User: The target is a phage tail assembly protein from Acetobacteraceae: MNTNREIPDYIKVAEDGSTVTVTLSRPVELDGVKRDTITLREPTAGEQKRFQVAPNAPAKVVADNEGKLFAALADGLTPENLDALPLRDYGRVQVGYSFFLD

The starting binder is a nanobody: QVQLQESGGGLVQAGGSLRLSCTTSGFTFGILLMSWFRQAPGEEREFVGAISLIDGSTDYADSVKGRFTISRDNAKNTFYLQMNSLKTEDTAVYYCAASRYYKVEGLKASKVNYWGQGTQVTVSS

Structure prediction before any mutation:
């Protein structure tokens, strides 16, 4: 039983752990395409290094690089698409990403 | 690796105030909560309060509500515990903590991924 994950109802983790699908709180239109969900694939070590920030980077730099990483993992999305999400839904993406870390 | 360093502990009289600081470094994406726990001798670490890095919402243990406030300074990668109206029962080692867990309410020590080294707070009568 995987009770240590306490997976929210808006998160679906693939059985092999390779993807996480995030259900949005309401459909959004991104570059003219309606979406109900966003799916992230697990990052490679190289992708993590590409977007990693300096230990004491300003909070804005950290947030901007997080958005770039998520866009790289979410096929067909741009950092600008992620910036256009309702804040609640961006938060859901952040929760989804955390499941790749354990 | 996330590293957490507490400061600001010390001796204070009951009724007094103290501000603890936690400086964070070695950031990884996926940290969603920052929190404070405390531990008196012979006891388990007790939840004090937490703040969500997603939306800034907070939760506090009933024993400290109205007296303690968590805040953060995003520009400096620092977060704080302001402790007012201190009581002798607040005497403990205080730990800064970081979690990948998303729920701010009722955070348990088992959900903490990274701990600081602790700073002693002693409240004298």
């Amino acid at each position: 039983m995987n009770t240590n994950r306490e997976i929210p109802d808006y998160i679906k983790v693939a059985e092999d752990g390779s993807t996480v699908t995030v259900t949005l709180s309401r459909p959004v239109e991104l570059d003219g395409v309606k979406r109900d969900t966003i799916t992230l694939r697990e990052p490679t070590a190289g992708e993590q290094k590409r977007f990693q920030v300096a230990p004491n980077a300003p909070a804005k730099v950290v947030a901007d690089n997080e958005g770039k990483l998520f866009a790289a993992l979410a096929d067909g999305l741009t950092p600008e698409n992620l910036d256009a999400l309702p804040l609640r839904d961006y938060g859901r993406v952040q929760v989804g990403y955390s499941f790749f870390l354990d | 690796q996330v590293q957490l360093q507490e400061s600001g502990g010390g001796l204070v009289q009951a009724g007094g105030s103290l501000r603890l600081s936690c400086t964070t470094s070695g950031f990884t994406f996926g940290i969603l909560l920052m929190s404070w726990f405390r531990q008196a001798p012979g006891e388990e670490r007790e939840f004090v309060g937490a703040i969500s890095l997603i939306d800034g919402s907070t939760d506090y243990a009933d024993s400290v509500k109205g007296r303690f406030t968590i805040s953060r300074d995003n520009a400096k990668n620092t977060f704080y515990l302001q402790m007012n109206s201190l009581k002798t029962e607040d005497t403990a080692v205080y730990y800064c903590a970081a979690s990948r867990y998303y729920k701010v309410e009722g955070l348990k020590a088992s959900k903490v991924n990274y701990w600081g080294q602790g700073t002693q707070v002693t409240v004298s009568s």

Where do they meet?

Model: All structures and outcomes here are computed predictions, not assay measurements. Numbering is sequential along each chain, with no antibody scheme, and mutations are always the binder's.

In the binder's CDR1 loop, Phe29 lies against target helix residues Phe51, Val62, Asn65, Glu66, Leu69 and Tyr97, while Leu32 meets target Gln94 and Val95. In CDR3, Arg100 rests on target Leu101, and Tyr102 reaches target Glu6, Pro8 and Val95.

User: What does Thr28Ile + Lys111Gln do?

Model: Predicted binding is improved, and this variant becomes the working design. In CDR1, Thr28 has no stable partner, whereas Ile28 makes a hydrophobic contact with target Val53. CDR3 position 111 loses its faint contact with target Asn4 and Glu6. The nanobody also shifts, bringing its Phe27 onto target Phe51 and its Gly26 into a backbone hydrogen bond with target Val53. Neither mutation can be credited alone.

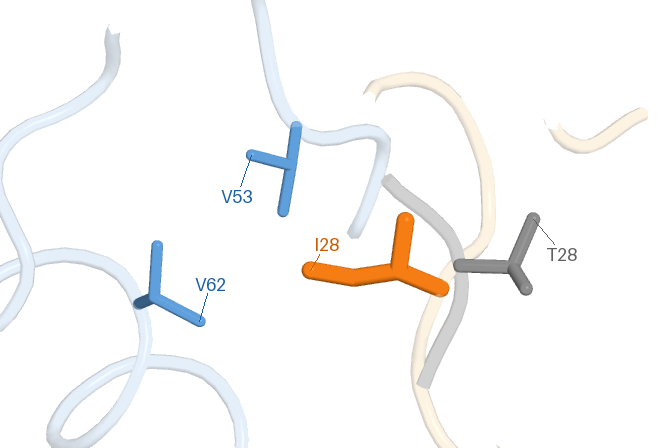
Thr28Ile is shown with the old side chain gray, the new one orange, and target Val53 and Val62 blue. Here and below, any dashes link polar atoms that lie close in one sampled model; the discussion ignores those that don't recur across predictions.

User: What about Gly30Tyr?

Model: It sharply reduces predicted binding. Gly30 in CDR1 just grazes target Tyr97, Ser98 and Leu101, and with tyrosine the nanobody cannot be placed reliably. There is probably too little room for a ring.

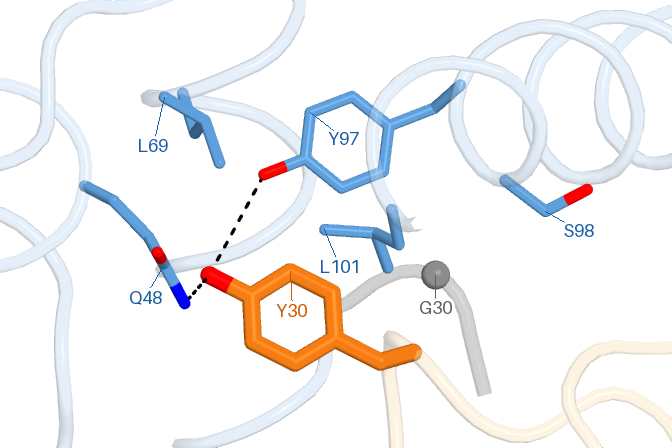
Gly30Tyr is shown with target Gln48, Leu69, Tyr97, Ser98 and Leu101.

User: And Phe27Asp + Ile28Trp?

Model: Predicted binding is greatly reduced, and no dependable arrangement emerges. Binder Phe27 normally sits against target Gln48, Phe51, Leu69 and Tyr97, a largely nonpolar patch likely to disfavor aspartate. Tryptophan may also be too bulky beside target Val53.

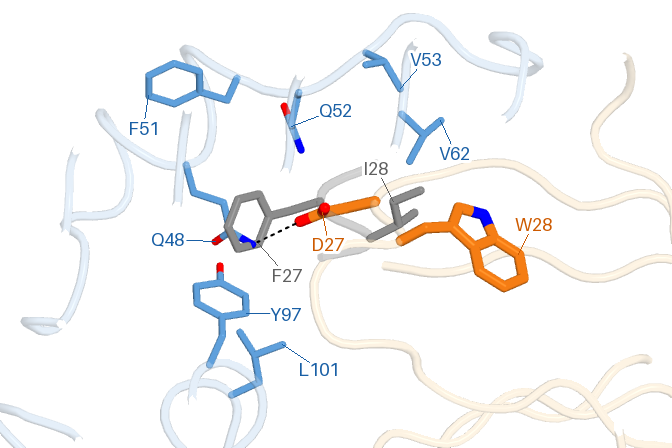
Phe27Asp + Ile28Trp appears with target residues including Phe51, Val53 and Tyr97.

User: How does Arg100His fare?

Model: It improves predicted binding and joins the working design. Binder Arg100 forms a salt bridge with target Asp102 but also lies near the positive target Arg5. Histidine gives up the bridge while retaining a backbone hydrogen bond to target Arg5 and packing against target Leu101. Since histidine is mostly neutral, relief of charge repulsion may outweigh the loss.

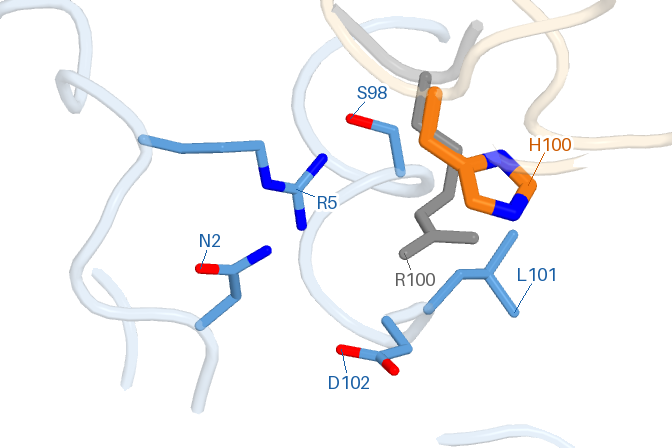
Arg100His is shown with target Asn2, Arg5, Ser98, Leu101 and Asp102.

User: What happens with Tyr101Phe + Lys103Thr?

Model: Predicted binding is reduced. Either ring at CDR3 position 101 leans on target Arg5, but threonine cannot replace the salt bridge from binder Lys103 to target Glu6. That loss is the likelier cause, though the pair does not isolate it.

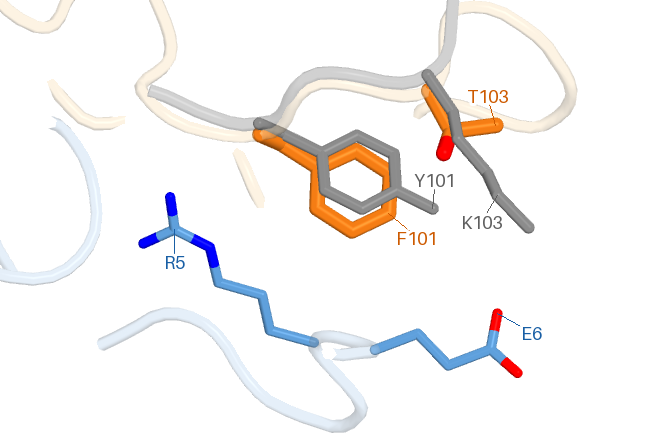
Tyr101Phe + Lys103Thr appears beside target Arg5 and Glu6.

User: And Gly26Trp + Ala109Val?

Model: Predicted binding is essentially unchanged, so the working design stays. Binder Trp26 loses glycine's backbone bond to target Val53, and binder Phe27 leaves target Gln48 and Phe51. A new backbone bond from binder His100 to target Ser98 may compensate. CDR3 position 109 has no lasting contact either way.

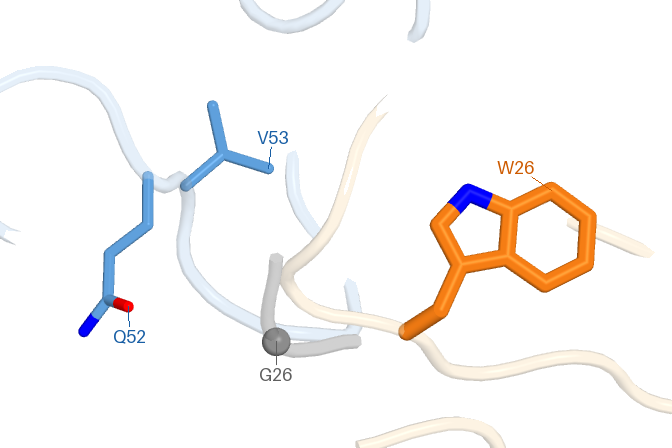
Gly26Trp is shown with target Gln52 and Val53.

User: What does Gly26Trp do alone?

Model: It leaves predicted binding about the same and is not kept. The bond to target Val53 again disappears, and the tryptophan only brushes the surface. Binder Phe27 trades packing against target Gln48 and Phe51 for Gln52, suggesting that this stretch of CDR1 has two comparable arrangements.

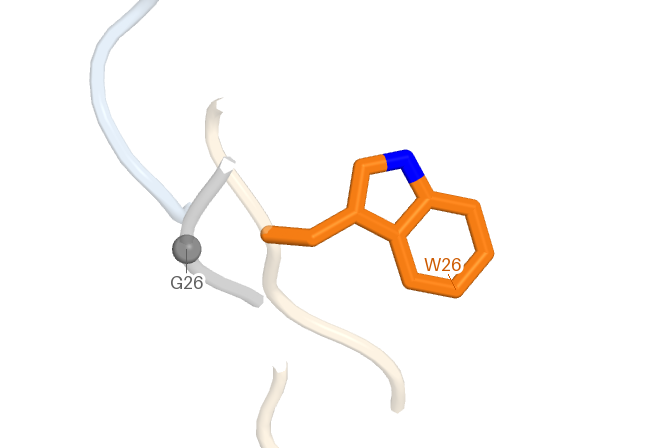
Gly26Trp is shown with the old binder laid onto the new pose and no target residue close enough to draw.

User: How about Phe27Ser + Leu32Val?

Model: This variant has much reduced predicted binding. Binder Ser27 hydrogen bonds to target Gln48 but lacks the ring's broad packing, while the shorter Val32 scarcely reaches target Gln94, Val95 and Ser98. Both mutations remove nonpolar surface, so either could be responsible.

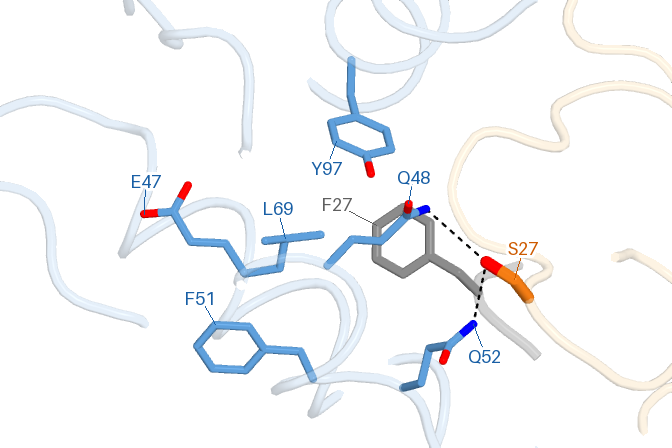
Phe27Ser appears with target residues including Gln48, Phe51, Leu69 and Tyr97.

User: And Leu32Tyr + Ile54Thr?

Model: Predicted binding is strongly reduced. Binder Tyr32 gains a hydrogen bond to target Glu66 but loses leucine's contact with target Val95, and binder Gly26 and Phe27 lose contacts too. The larger ring may displace CDR1. Position 54 in CDR2 only skims the target before and after, though it could contribute.

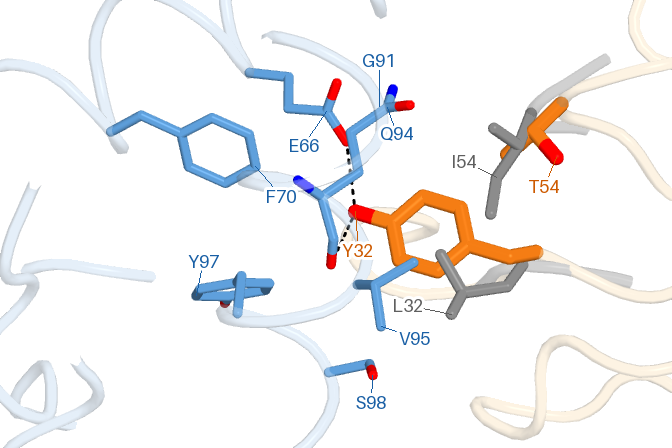
Leu32Tyr + Ile54Thr appears with target residues including Glu66, Gly91, Gln94 and Val95.

User: What does Ser110Glu do?

Model: There is no appreciable change in predicted binding, and it is not kept. Neither residue at this CDR3 position engages the target consistently, so the added charge apparently finds no partner.

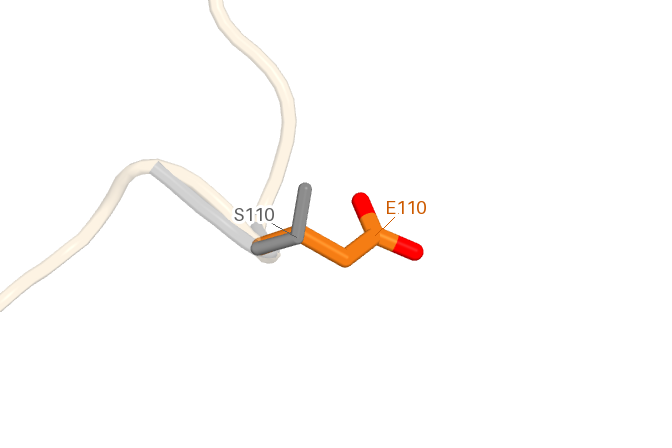
Ser110Glu is shown with no target residue close enough to draw.

User: What about Gly26Trp + Met34Thr?

Model: Predicted binding stays roughly level, and neither mutation is adopted. As before, binder Trp26 gives up the bond to target Val53, while binder Phe27 moves, here onto target Gln52 and Pro55. CDR1 position 34 makes no persistent contact as either residue.

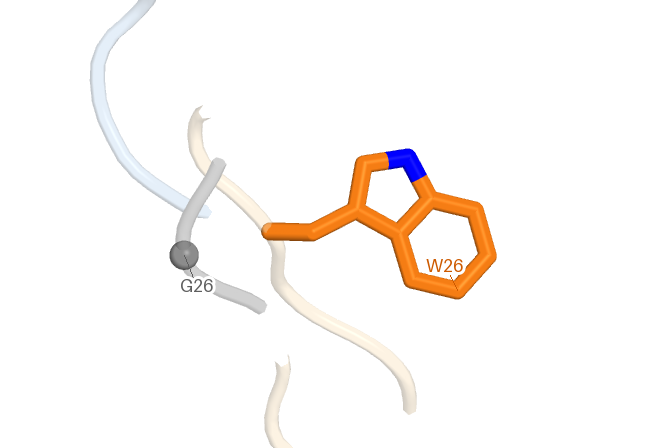
Gly26Trp appears with the old binder superimposed on the new pose and no target residue in drawing range.

User: And Tyr101Ile + Tyr102Phe?

Model: The pair leaves predicted binding practically unchanged and is set aside. Binder Ile101 still meets target Arg5, and binder Phe102 still covers target Pro8 and Val95. Packing seems to matter more here than either tyrosine hydroxyl.

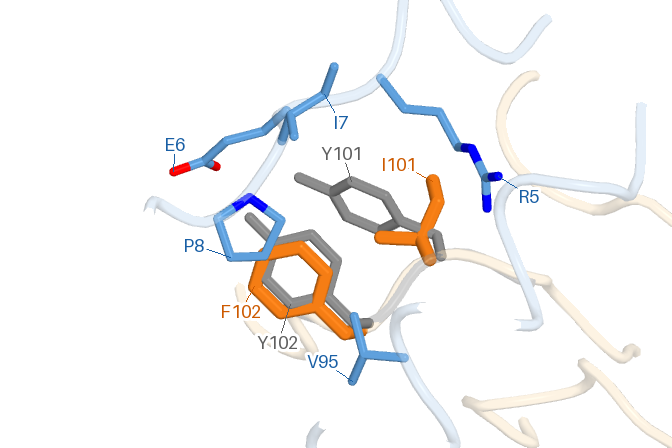
Tyr101Ile + Tyr102Phe is shown with target Arg5, Glu6, Ile7, Pro8 and Val95.

User: How does Gly26Trp + Leu33Thr fare?

Model: Predicted binding is improved, and both mutations enter the working design. Binder Trp26 exchanges the bond to target Val53 for a light touch on target Pro55. Binder Phe27 settles on target Gln52, binder His100 bonds to target Ser98, and binder Tyr101 gains packing against target Glu6. Because Gly26Trp alone is neutral, Leu33Thr appears to make the difference, at least alongside tryptophan. Neither residue at CDR1 position 33 has a stable target contact, so the effect may come through loop shape.

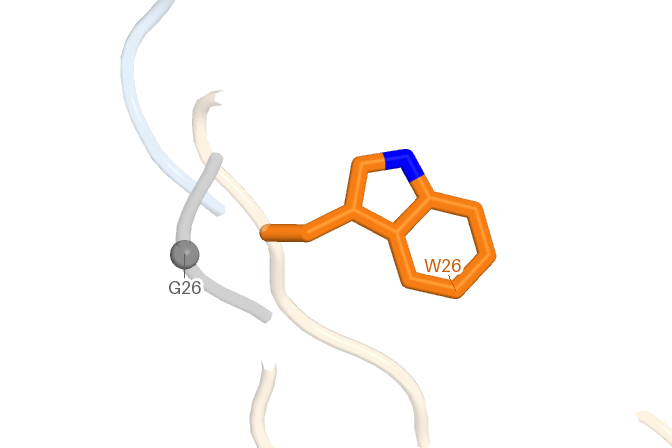
Gly26Trp is shown with the old binder overlaid on the new pose and no target residue near enough to include.

User: What happens with Phe29Trp + Tyr101Trp?

Model: Predicted binding is greatly reduced. Binder Trp29 stays against the helices but swaps target Phe51 for Val53 and Tyr97. Binder Trp101 keeps target Glu6 packing but loses that residue's backbone bond and the contact with target Arg5. Bonds from binder Ser110 and Gln111 to target Asn4 also vanish. Either larger ring may disturb the fit.

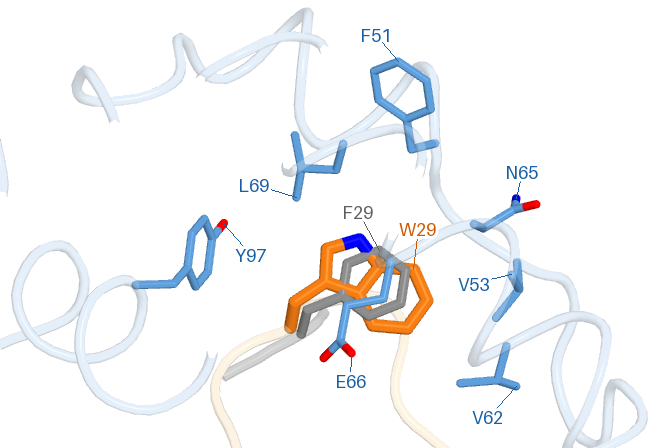
Phe29Trp appears with target residues including Phe51, Val53, Val62, Leu69 and Tyr97.

User: And Gly30Met + Tyr101Lys?

Model: The result is a large reduction in predicted binding, with no trustworthy model of the complex. Methionine may crowd the spot where glycine approaches target Tyr97 and Ser98, and lysine would put a positive charge where tyrosine meets target Arg5. The two effects cannot be separated.

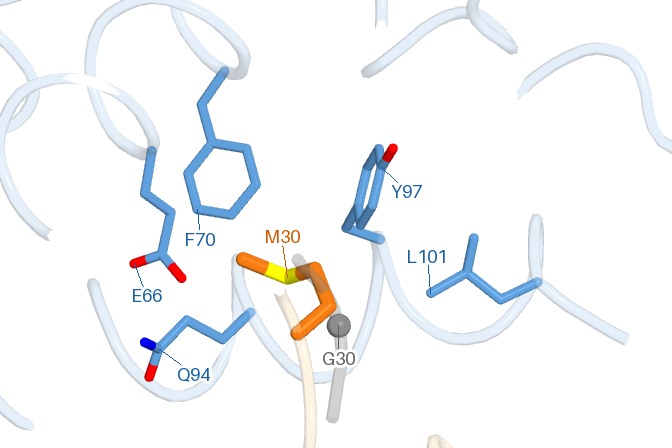
Gly30Met is shown with target Glu66, Phe70, Gln94, Tyr97 and Leu101.

User: What about Gly30Ser?

Model: Even this small side chain sharply reduces predicted binding. Binder Ser30 presses against target Tyr97 and Ser98, which glycine only grazes, and binder Asn113 loses its bond to the target Asp102 backbone. More contact is not always better: this position probably needs glycine's small size or its backbone flexibility.

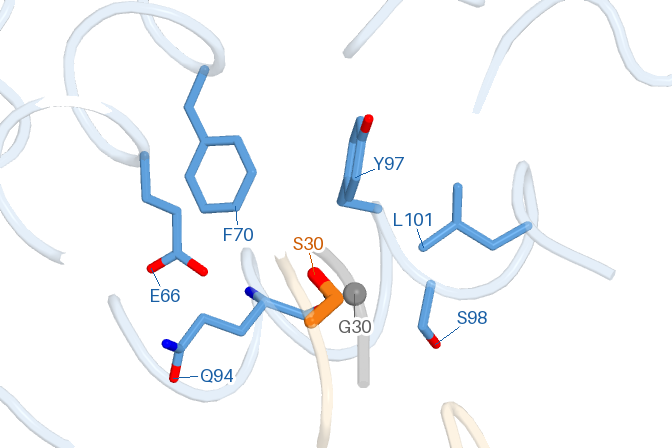
Gly30Ser appears with target residues including Tyr97, Ser98 and Leu101.

User: What does Lys103Leu do?

Model: Predicted binding is heavily reduced. Leucine loses the salt bridge to target Glu6 and finds no substitute. Binder Tyr101 also stops packing against that glutamate, and binder Ser110 and Gln111 lose bonds to target Asn4. This single mutation suggests that the lysine helps hold CDR3 against the target's N-terminal loop.

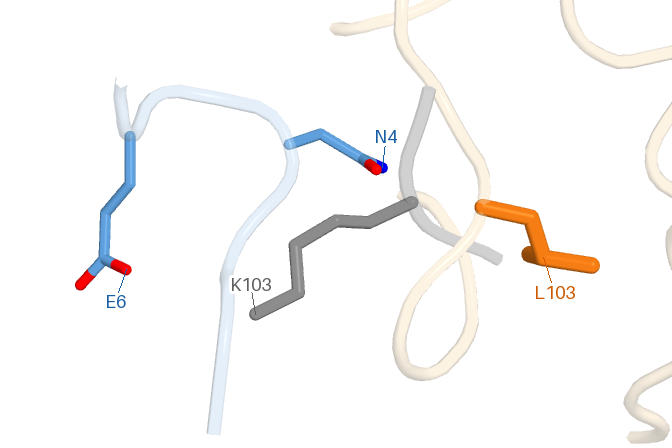
Lys103Leu is shown with target Asn4 and Glu6.

User: And Gln111His + Asn113Tyr?

Model: Together they greatly reduce predicted binding. In the working design, these CDR3 amides hydrogen bond to the backbones of target Asn4 and Asp102, respectively. Histidine hardly reaches the former, and tyrosine merely rests on the latter. Binder His100 and Tyr101 lose contacts as well, so the rings seem poor replacements, though their shares are unknown.

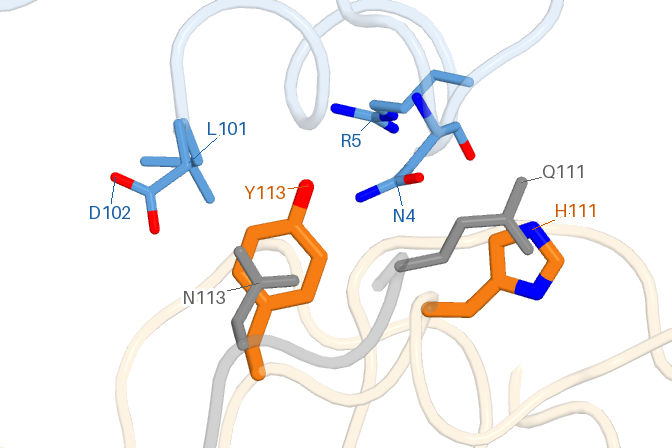
Gln111His + Asn113Tyr appears with target Asn4, Arg5, Leu101 and Asp102.

User: How about Leu32Gln + Asn113Lys?

Model: Predicted binding is severely reduced, and the nanobody's placement is too uncertain to read contacts. Glutamine puts a polar group where leucine meets target Val95, while lysine may forfeit asparagine's bond to the target Asp102 backbone. Either could matter.

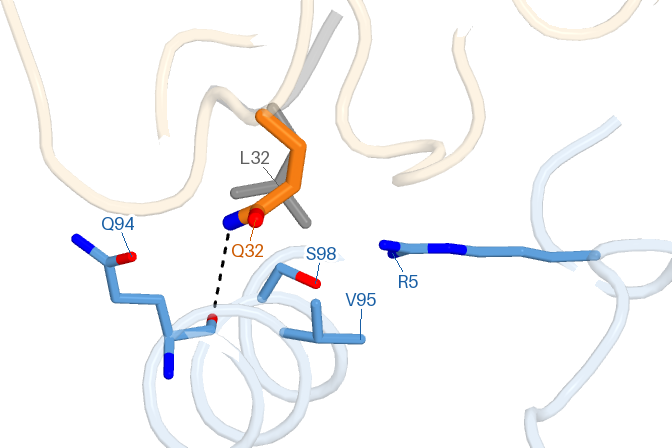
Leu32Gln is shown with target Arg5, Gln94, Val95 and Ser98.

User: Which design comes out best overall?

Model: It carries Gly26Trp + Thr28Ile + Leu33Thr + Arg100His + Lys111Gln. Its predicted binding is greatly improved over the start, and its interface is modelled with confidence.

Its sequence is: QVQLQESGGGLVQAGGSLRLSCTTSWFIFGILTMSWFRQAPGEEREFVGAISLIDGSTDYADSVKGRFTISRDNAKNTFYLQMNSLKTEDTAVYYCAASHYYKVEGLKASQVNYWGQGTQVTVSS

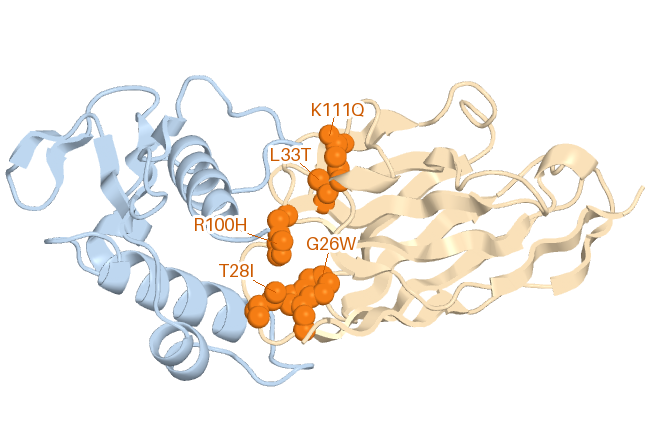
The whole final complex shows the target in pale blue, the binder in pale orange and side chains that differ from the start as orange spheres.

User: What does this target want from a binder?

Model: The predictions favor a closely fitted, hydrophobic CDR1 against the target's helices. Binder Phe29 sits on the patch around target Phe51 and Leu69, binder Leu32 covers target Val95, and position 30 stays glycine. Binder Phe27 can change partners, but both variants that include a small polar replacement fare poorly. Threonine is favored at binder position 33 alongside Trp26, for reasons its contacts do not reveal.

In CDR3, they favor matched charges and hydrogen bonds along the target's terminal loops. Binder Lys103 pairs with target Glu6, a mostly neutral His100 sits near target Arg5, and the amides of Gln111 and Asn113 bond to the target backbone. Binder positions 101 and 102 need packing surface but appear able to spare their hydroxyls.

The clearest things to avoid are a side chain at binder position 30 and loss of the positive charge at 103. Less certainly, because the evidence comes from paired mutations, the predictions also disfavor tryptophan at 29 or 101, rings at 111 and 113, and a smaller, larger or polar residue at 32.